Fitting an antibody to an SH2 domain

The site on this target, a mammalian SH2 domain-containing protein, mixes exposed nonpolar side chains with lysines and open backbone. A binder must shield the greasy parts from water without burying polar groups that have no partner. Here an antibody Fv is mutated stepwise, each variant built on and compared with the best design so far. All structures and binding outcomes come from computation, not experiment.

Target sequence: QDGSLLGQPWYSGNCDRRAVESALLRLQKDGAYTVRHSSGPQGSQPLTLAVLLRGHVFNVPIRRLDGGRHYALGREGKNHEELFSSVAAMIQHYAKHPLPLVDRHSGGRQLTCLLFPTKP

Starting design: VH: QVQLVESGGGVVQPGRSLRLSCAASGFTFSDYHMHWVRQAPGKGLEWVAIIFFDGGSKYYADSVKGRFTISRDNSKNTLHLQMNSLRAEDTAIYYCARLFVLVGPGGFNLILDVWGQGTTVTVSS VL: QSVLTQPPSVSEAPRQRVTISCSGSSSNIGSNGVNWYQQFPGKAPKLLIYYNNKRPSGVSDRFSGSKSGTSASLAISGLQSEDEAYYYCAALDISLAELVFGGGTKLTVL

Co-folded model of the target and the binder:
């Protein structure tokens, strides 16, 4: 299940959060992204999707559900959220469909697609 | 049938402007990211610009950044390229193309699966 | 200079097999799928092969693609005069975050 992460162009493994953010900011391409391990104690959020949009890096938790059978993007709170069988399936979905990102200071939504996988 | 048709090309002097259009039919235009790609006489293909399906994000090649603007009108199924401060090196056939994305065990594949026939821009004194 | 390297030209006799190479790096061909585009003189490019070795509907099985490491190949068997065209490889580059093209290869059928 997690063995499908190795070799993916968007998987950065244990790469440091600051290193990932710096690499994305240097690229300056909206929709550039990578998946890294979360920096805090592990639990239901083992992974983080880092996405550059309009000069800001968004760090979106990826939750593992049902003993690793499903994954969900973002913090819990949605009544009917989309579930994915793998992180790769999640990435493919958002390469074609809008991903809403919530602007921290205004609470407003911005949309992007995950077109530019990268590794620092 | 899926079709892209470019228009708006012509002969202009350096420093002048042109606006290219691309009319899409036969598919749900607002579901697809769109590209402009150009080809100088006797040369290969060069990426120019991409615009996301909703018009939100746009990217440009360094050679045109600050001079060209990509836009789309999803209600009219049209893609546009506004070309300002044209230079001789902008002389090319300009194609619009539809982007299709695949992800699989071999990584990402950004596929230009539908191309228009192109419109010619000539920049000369 | 193209990010992906292709020979400028290849030639082969009719009914024979030819291969066209495309050399890249770990940041493009080594990480992502490869497309091939066919372009006849005066015409728009046309998708020929996608995701390394897949053919869209309407493309003859005489065309095949493959990839090994950081290199890709397009093979054309049973060469016909109508195969004379330019052929371009393309892939996503994860360091540039861009779609990159090869410089193109002119195929001549002798």
């Amino acid at each position: 299940q997690d063995g499908s992460l190795l070799g993916q162009p968007w998987y950065s493994g244990n790469c440091d959060r600051r290193a990932v953010e710096s690499a994305l900011l240097r690229l300056q391409k909206d929709g550039a992204y990578t998946v890294r391990h979360s920096s805090g104690p592990q639990g239901s959020q083992p992974l983080t999707l880092a996405v550059l949009l309009r000069g800001h890096v968004f760090n979106v938790p990826i939750r593992r559900l049902d003993g690793g059978r499903h994954y969900a993007l973002g913090r819990e709170g949605k009544n009917h959220e989309e579930l994915f069988s793998s992180v790769a399936a999640m990435i493919q979905h958002y390469a074609k469909h809008p991903l809403p990102l919530v602007d921290r200071h205004s609470g407003g939504r911005q949309l992007t697609c995950l077109l530019f996988p990268t590794k620092p | 049938q899926v079709q892209l048709v470019e228009s708006g090309g012509g002969v202009v002097q350096p420093g002048r402007s042109l606006r290219l259009s691309c009319a899409a039919s036969g598919f749900t235009f607002s579901d697809y990211h769109m590209h402009w790609v150009r080809q100088a006489p006797g040369k290969g293909l060069e990426w120019v610009a991409i615009i996301f399906f909703d018009g939100g994000s746009k990217y440009y090649a360094d050679s045109v950044k600050g001079r060209f603007t990509i836009s789309r009108d999803n209600s009219k199924n049209t893609l546009h390229l506004q070309m300002n401060s044209l230079r001789a090196e902008d002389t090319a056939i300009y194609y619009c193309a539809r982007l299709f994305v695949l992800v699989g065990p071999g990584g990402f594949n950004l596929i230009l699966d539908v191309w228009g026939q192109g419109t010619t821009v000539t920049v000369s004194s | 200079q193209s990010v992906l390297t292709q020979p400028p030209s290849v030639s082969e006799a009719p009914r024979q097999r030819v291969t066209i190479s495309c050399s890249g790096s770990s940041s493009n061909i080594g990480s992502n799928g490869v497309n091939w585009y066919q372009q006849f003189p005066g015409k728009a490019p046309k998708l020929l092969i996608y995701y390394n070795n897949k053919r869209p509907s309407g493309v003859s099985d005489r065309f095949s693609g493959s990839k090994s490491g950081t290199s890709a190949s397009l093979a054309i068997s049973g060469l016909q005069s109508e195969d004379e065209a330019y052929y371009y490889c393309a892939a996503l580059d994860i360091s540039l975050a861009e779609l990159v093209f090869g410089g193109g290869t002119k195929l001549t059928v002798l």

Numbering runs sequentially along each chain. Antibody residues are marked VH or VL; all others belong to the target. Initially, VH H33 and VH F52 lie against C113 and L115, VH F108 and VL L92 meet P117, and VL E98 forms a salt bridge with K29.

The first variant, VL I94->F in CDR-L3, scores far below the starting design. The isoleucine rests against P117 and K119, and its backbone hydrogen-bonds to T118. With phenylalanine, the complex cannot be modelled reliably. Both are nonpolar, so the ring's size or shape may be the trouble.

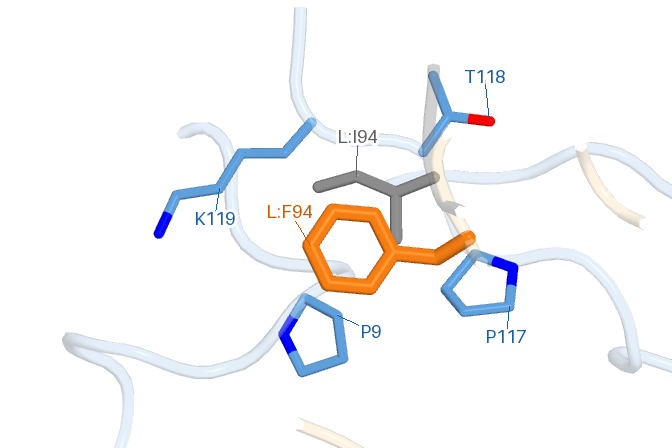
VL I94->F near P9, P117, T118 and K119, with the old side chain gray, the new one orange and target residues blue. Throughout, dashed lines are the polar contacts of just the one model drawn; the discussion ignores those that don't recur across predictions.

Combining VL N32->E with VL I94->R also ranks far lower. The CDR-L1 asparagine touches P9, so both mutations put charge beside a proline, and the arginine could also repel K119. Again no dependable structure emerges, and the two effects cannot be separated.

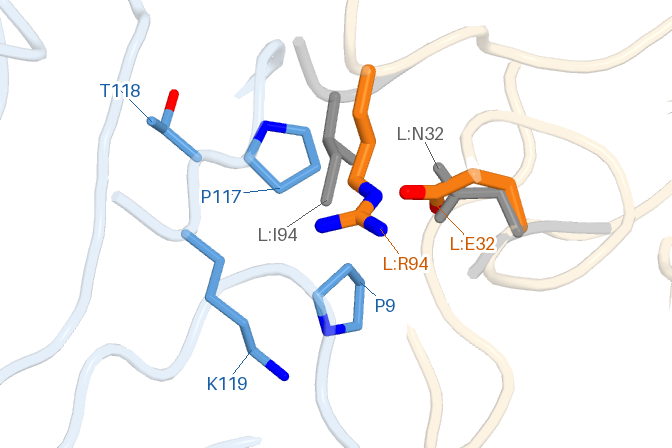
VL I94->R and VL N32->E, shown with P9, P117, T118 and K119.

VH F52->I, in CDR-H2, is predicted to stabilize the complex and is carried forward. The phenylalanine contacts C113, L115 and F116; the isoleucine contacts P98 and C113. Nearby, VH S57 gains hydrogen bonds to the backbone of L111 and T112, while VH H33 trades C113 for K96. The smaller side chain probably lets the loop settle differently against the target's strand.

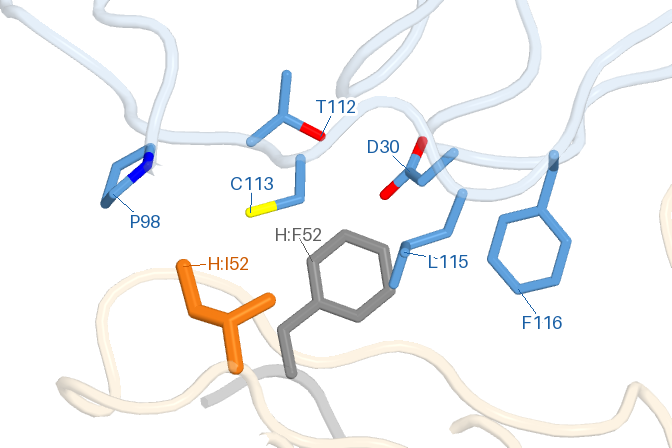
VH F52->I among D30, P98, T112, C113, L115 and F116.

Next come VH Y59->V and VL A97->G, which together rank higher and are both kept. By now the CDR-H2 tyrosine touches D30, G31, L115 and F116 and hydrogen-bonds to T112 and C113. Valine gives up those bonds and lies against K29, D30 and F116. In CDR-L3, alanine's contact with K29 becomes a glancing one for glycine. VH H33 and VH F53 regain C113, although VH S57 loses its bonds to the target's backbone. Trimming may ease crowding around K29 and F116, but neither mutation can be credited alone.

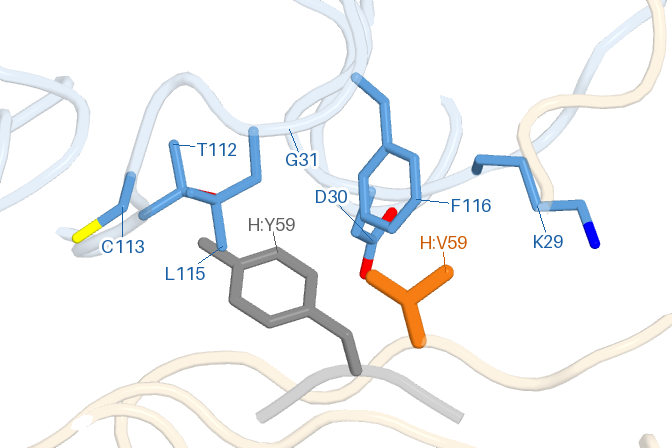
VH Y59->V with K29, D30, G31, T112, C113, L115 and F116.

VL L96->E leaves the ranking essentially unchanged and is not adopted. Leucine and glutamate alike only graze L27 and K29. A nearby lysine evidently does not guarantee a salt bridge.

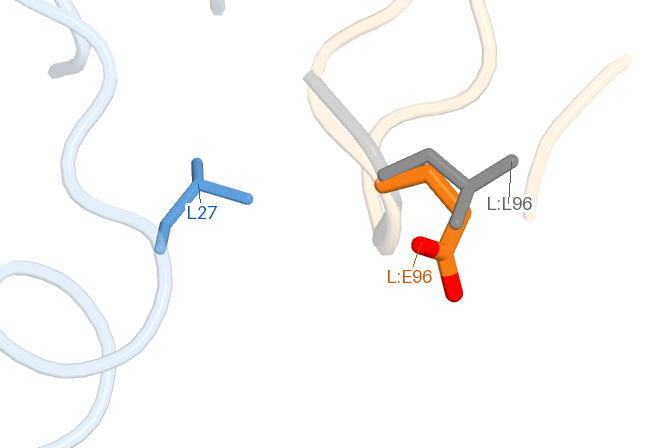
VL L96->E beside L27.

With VH F108->L in CDR-H3, the variant scores about level with the best design so far, so phenylalanine stays. Leucine keeps the contacts with L115 and P117, suggesting that covering them takes nonpolar bulk but no aromatic ring. VH V101 also reaches L115 and the VH P105 backbone bonds to Q8, without net benefit.

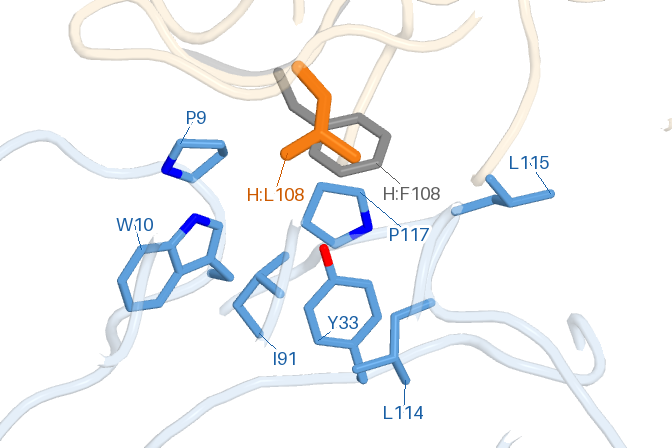
VH F108->L amid P9, W10, Y33, I91, L114, L115 and P117.

VH S57->G is predicted to destabilize the complex. The CDR-H2 serine touches and hydrogen-bonds to T112, whereas glycine makes no consistent contact. Losing the hydroxyl, and perhaps loosening the loop, would explain the cost.

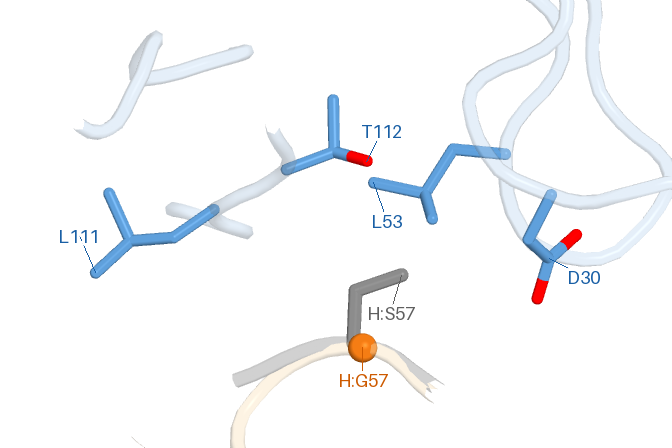
VH S57->G near D30, L53, L111 and T112.

The variant carrying VL G97->L ranks far lower. Where glycine skims L27, K29 and F116, leucine presses against all three, reaches A32 and makes a backbone hydrogen bond to K29. However, VH Y60 loses its own backbone bond to K29, and VL I94 loses K119. The added bulk seems to displace its neighbours, so extra contacts need not mean a better fit.

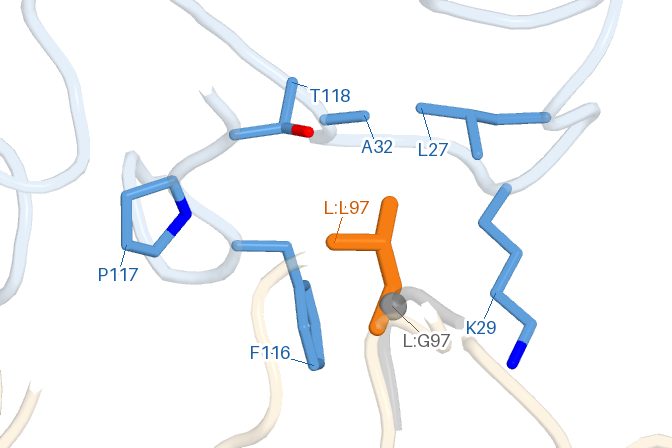
VL G97->L with L27, K29, A32, F116, P117 and T118.

VL L92->R, also in CDR-L3, scores far below the best design so far. Leucine covers F116 and P117; with arginine, the binder's placement becomes uncertain. A charge here would probably lose its surrounding water without finding a partner.

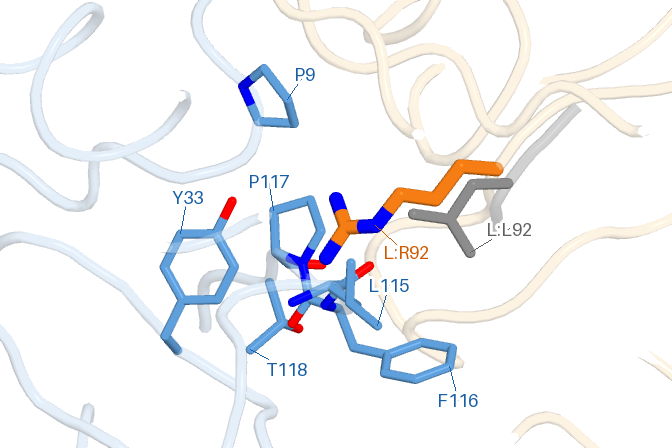
VL L92->R laid onto the earlier design's pose, with P9, Y33, L115, F116, P117 and T118.

Pairing VH L102->Y with VL E98->D ranks lower. The CDR-H3 leucine only brushes Q92, and tyrosine finds no lasting contact. Aspartate preserves the salt bridge to K29, but a second one, from framework residue VH D62, disappears. The shorter acid may draw the lysine away, though the tyrosine could also be responsible.

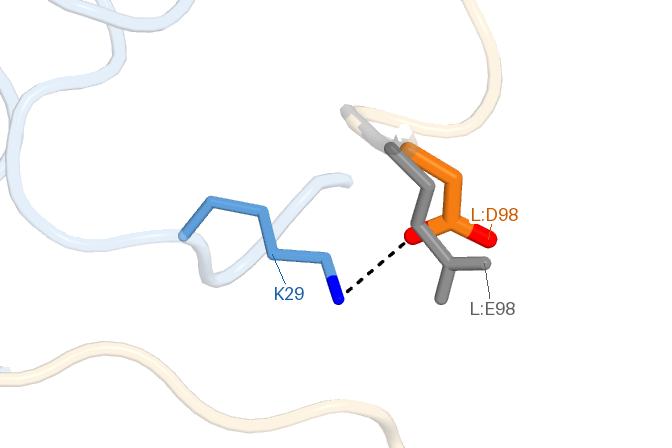
VL E98->D next to K29.

VH L110->M, in CDR-H3, scores above the best design so far and replaces it. Leucine hardly reaches L115, while methionine lies against both L115 and F116, and VH F108 gains A95. The longer, flexible side chain plausibly fills a gap over this nonpolar surface.

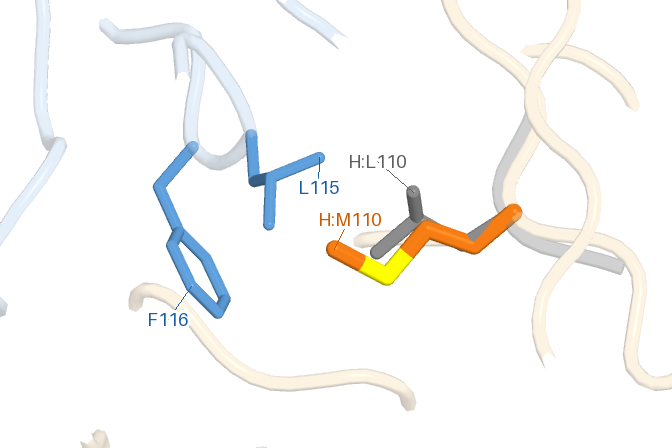
VH L110->M beside L115 and F116.

VH L102->E together with VL S31->A makes no appreciable difference to the ranking, and neither is kept. Glutamate stays as marginal to Q92 as leucine, probably leaving its charge in water. In CDR-L1, alanine touches P9 more lightly than serine does.

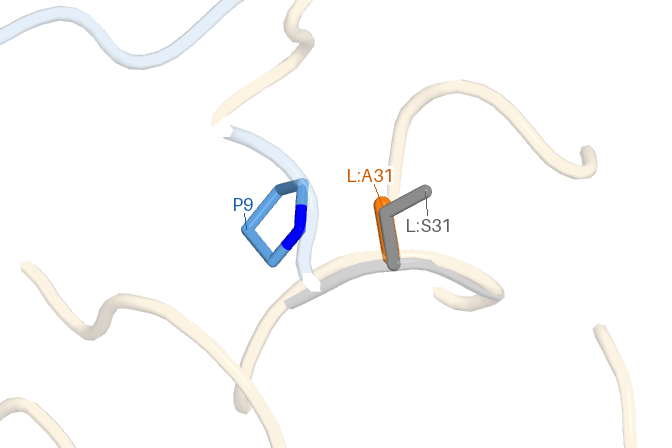
VL S31->A near P9.

On its own, VL S31->A again scores about the same and is set aside. The contact with P9 fades as before, so the serine hydroxyl appears dispensable. The comparison suggests that the previous variant's glutamate is roughly neutral too.

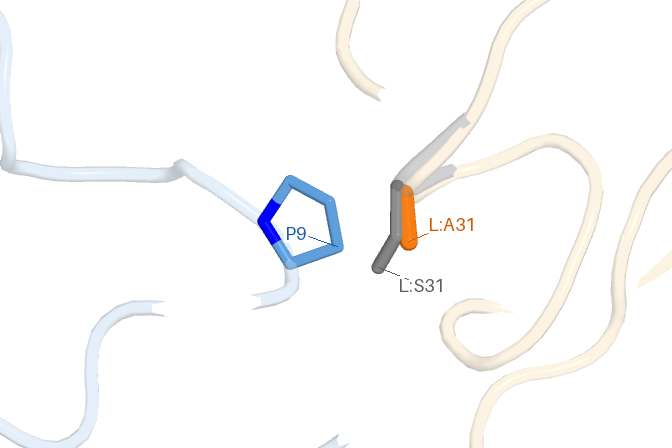
VL S31->A alone, shown with P9.

VH F100->N in CDR-H3 ranks neither clearly higher nor lower, so phenylalanine remains. The ring has no regular target partner, and asparagine merely skims K96. This position seems to contribute little directly.

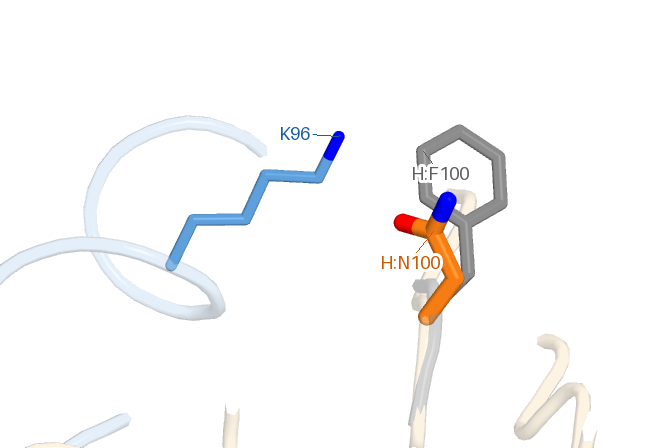
VH F100->N near K96.

The combination of VH F108->I and VL I94->H is predicted to destabilize the complex greatly. Isoleucine keeps P117 and gains W10 but loses A95 and L115. Histidine retains P9, K119 and the backbone bond to T118, yet loses P117. Since every variant altering VL I94 fares badly, histidine is a reasonable suspect, but the branched isoleucine at VH 108 is never tested alone.

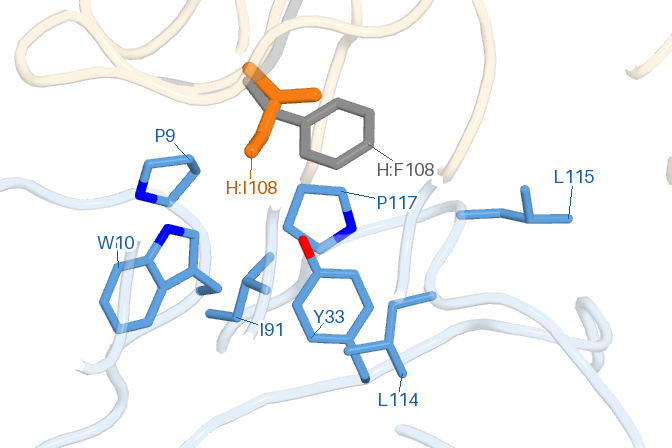
VH F108->I amid P9, W10, Y33, I91, L114, L115 and P117.

The best design overall carries VH F52->I, VH Y59->V, VH L110->M and VL A97->G. It ranks far higher than the start, and its interface is predicted with confidence.

Final design: VH: QVQLVESGGGVVQPGRSLRLSCAASGFTFSDYHMHWVRQAPGKGLEWVAIIIFDGGSKVYADSVKGRFTISRDNSKNTLHLQMNSLRAEDTAIYYCARLFVLVGPGGFNMILDVWGQGTTVTVSS VL: QSVLTQPPSVSEAPRQRVTISCSGSSSNIGSNGVNWYQQFPGKAPKLLIYYNNKRPSGVSDRFSGSKSGTSASLAISGLQSEDEAYYYCAALDISLGELVFGGGTKLTVL

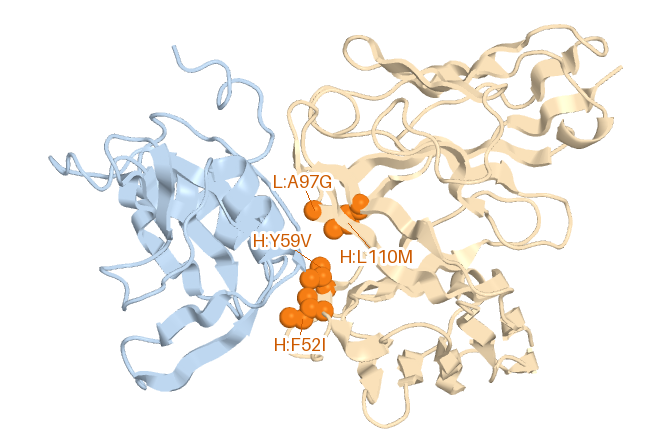
The final complex, with the target pale blue, the binder pale orange and side chains that differ from the start as orange spheres.

The predictions favor close-fitting nonpolar cover over the target's C113, L115, F116 and P117. That means isoleucine at VH 52, methionine at VH 110, phenylalanine or leucine at VH 108, leucine at VL 92 and isoleucine at VL 94. Around K29, they favor the compact pairing of VH V59 and VL G97, with VL E98 and VH D62 supplying salt bridges. Serine is preferred to glycine at VH 57, near T112.

They argue against positive charge at VL 92, rings or arginine at VL 94, and bulk at VL 97. The peripheral positions VL 31, VL 96 and VH 100 tolerate the substitutions tried but offer no predicted gain.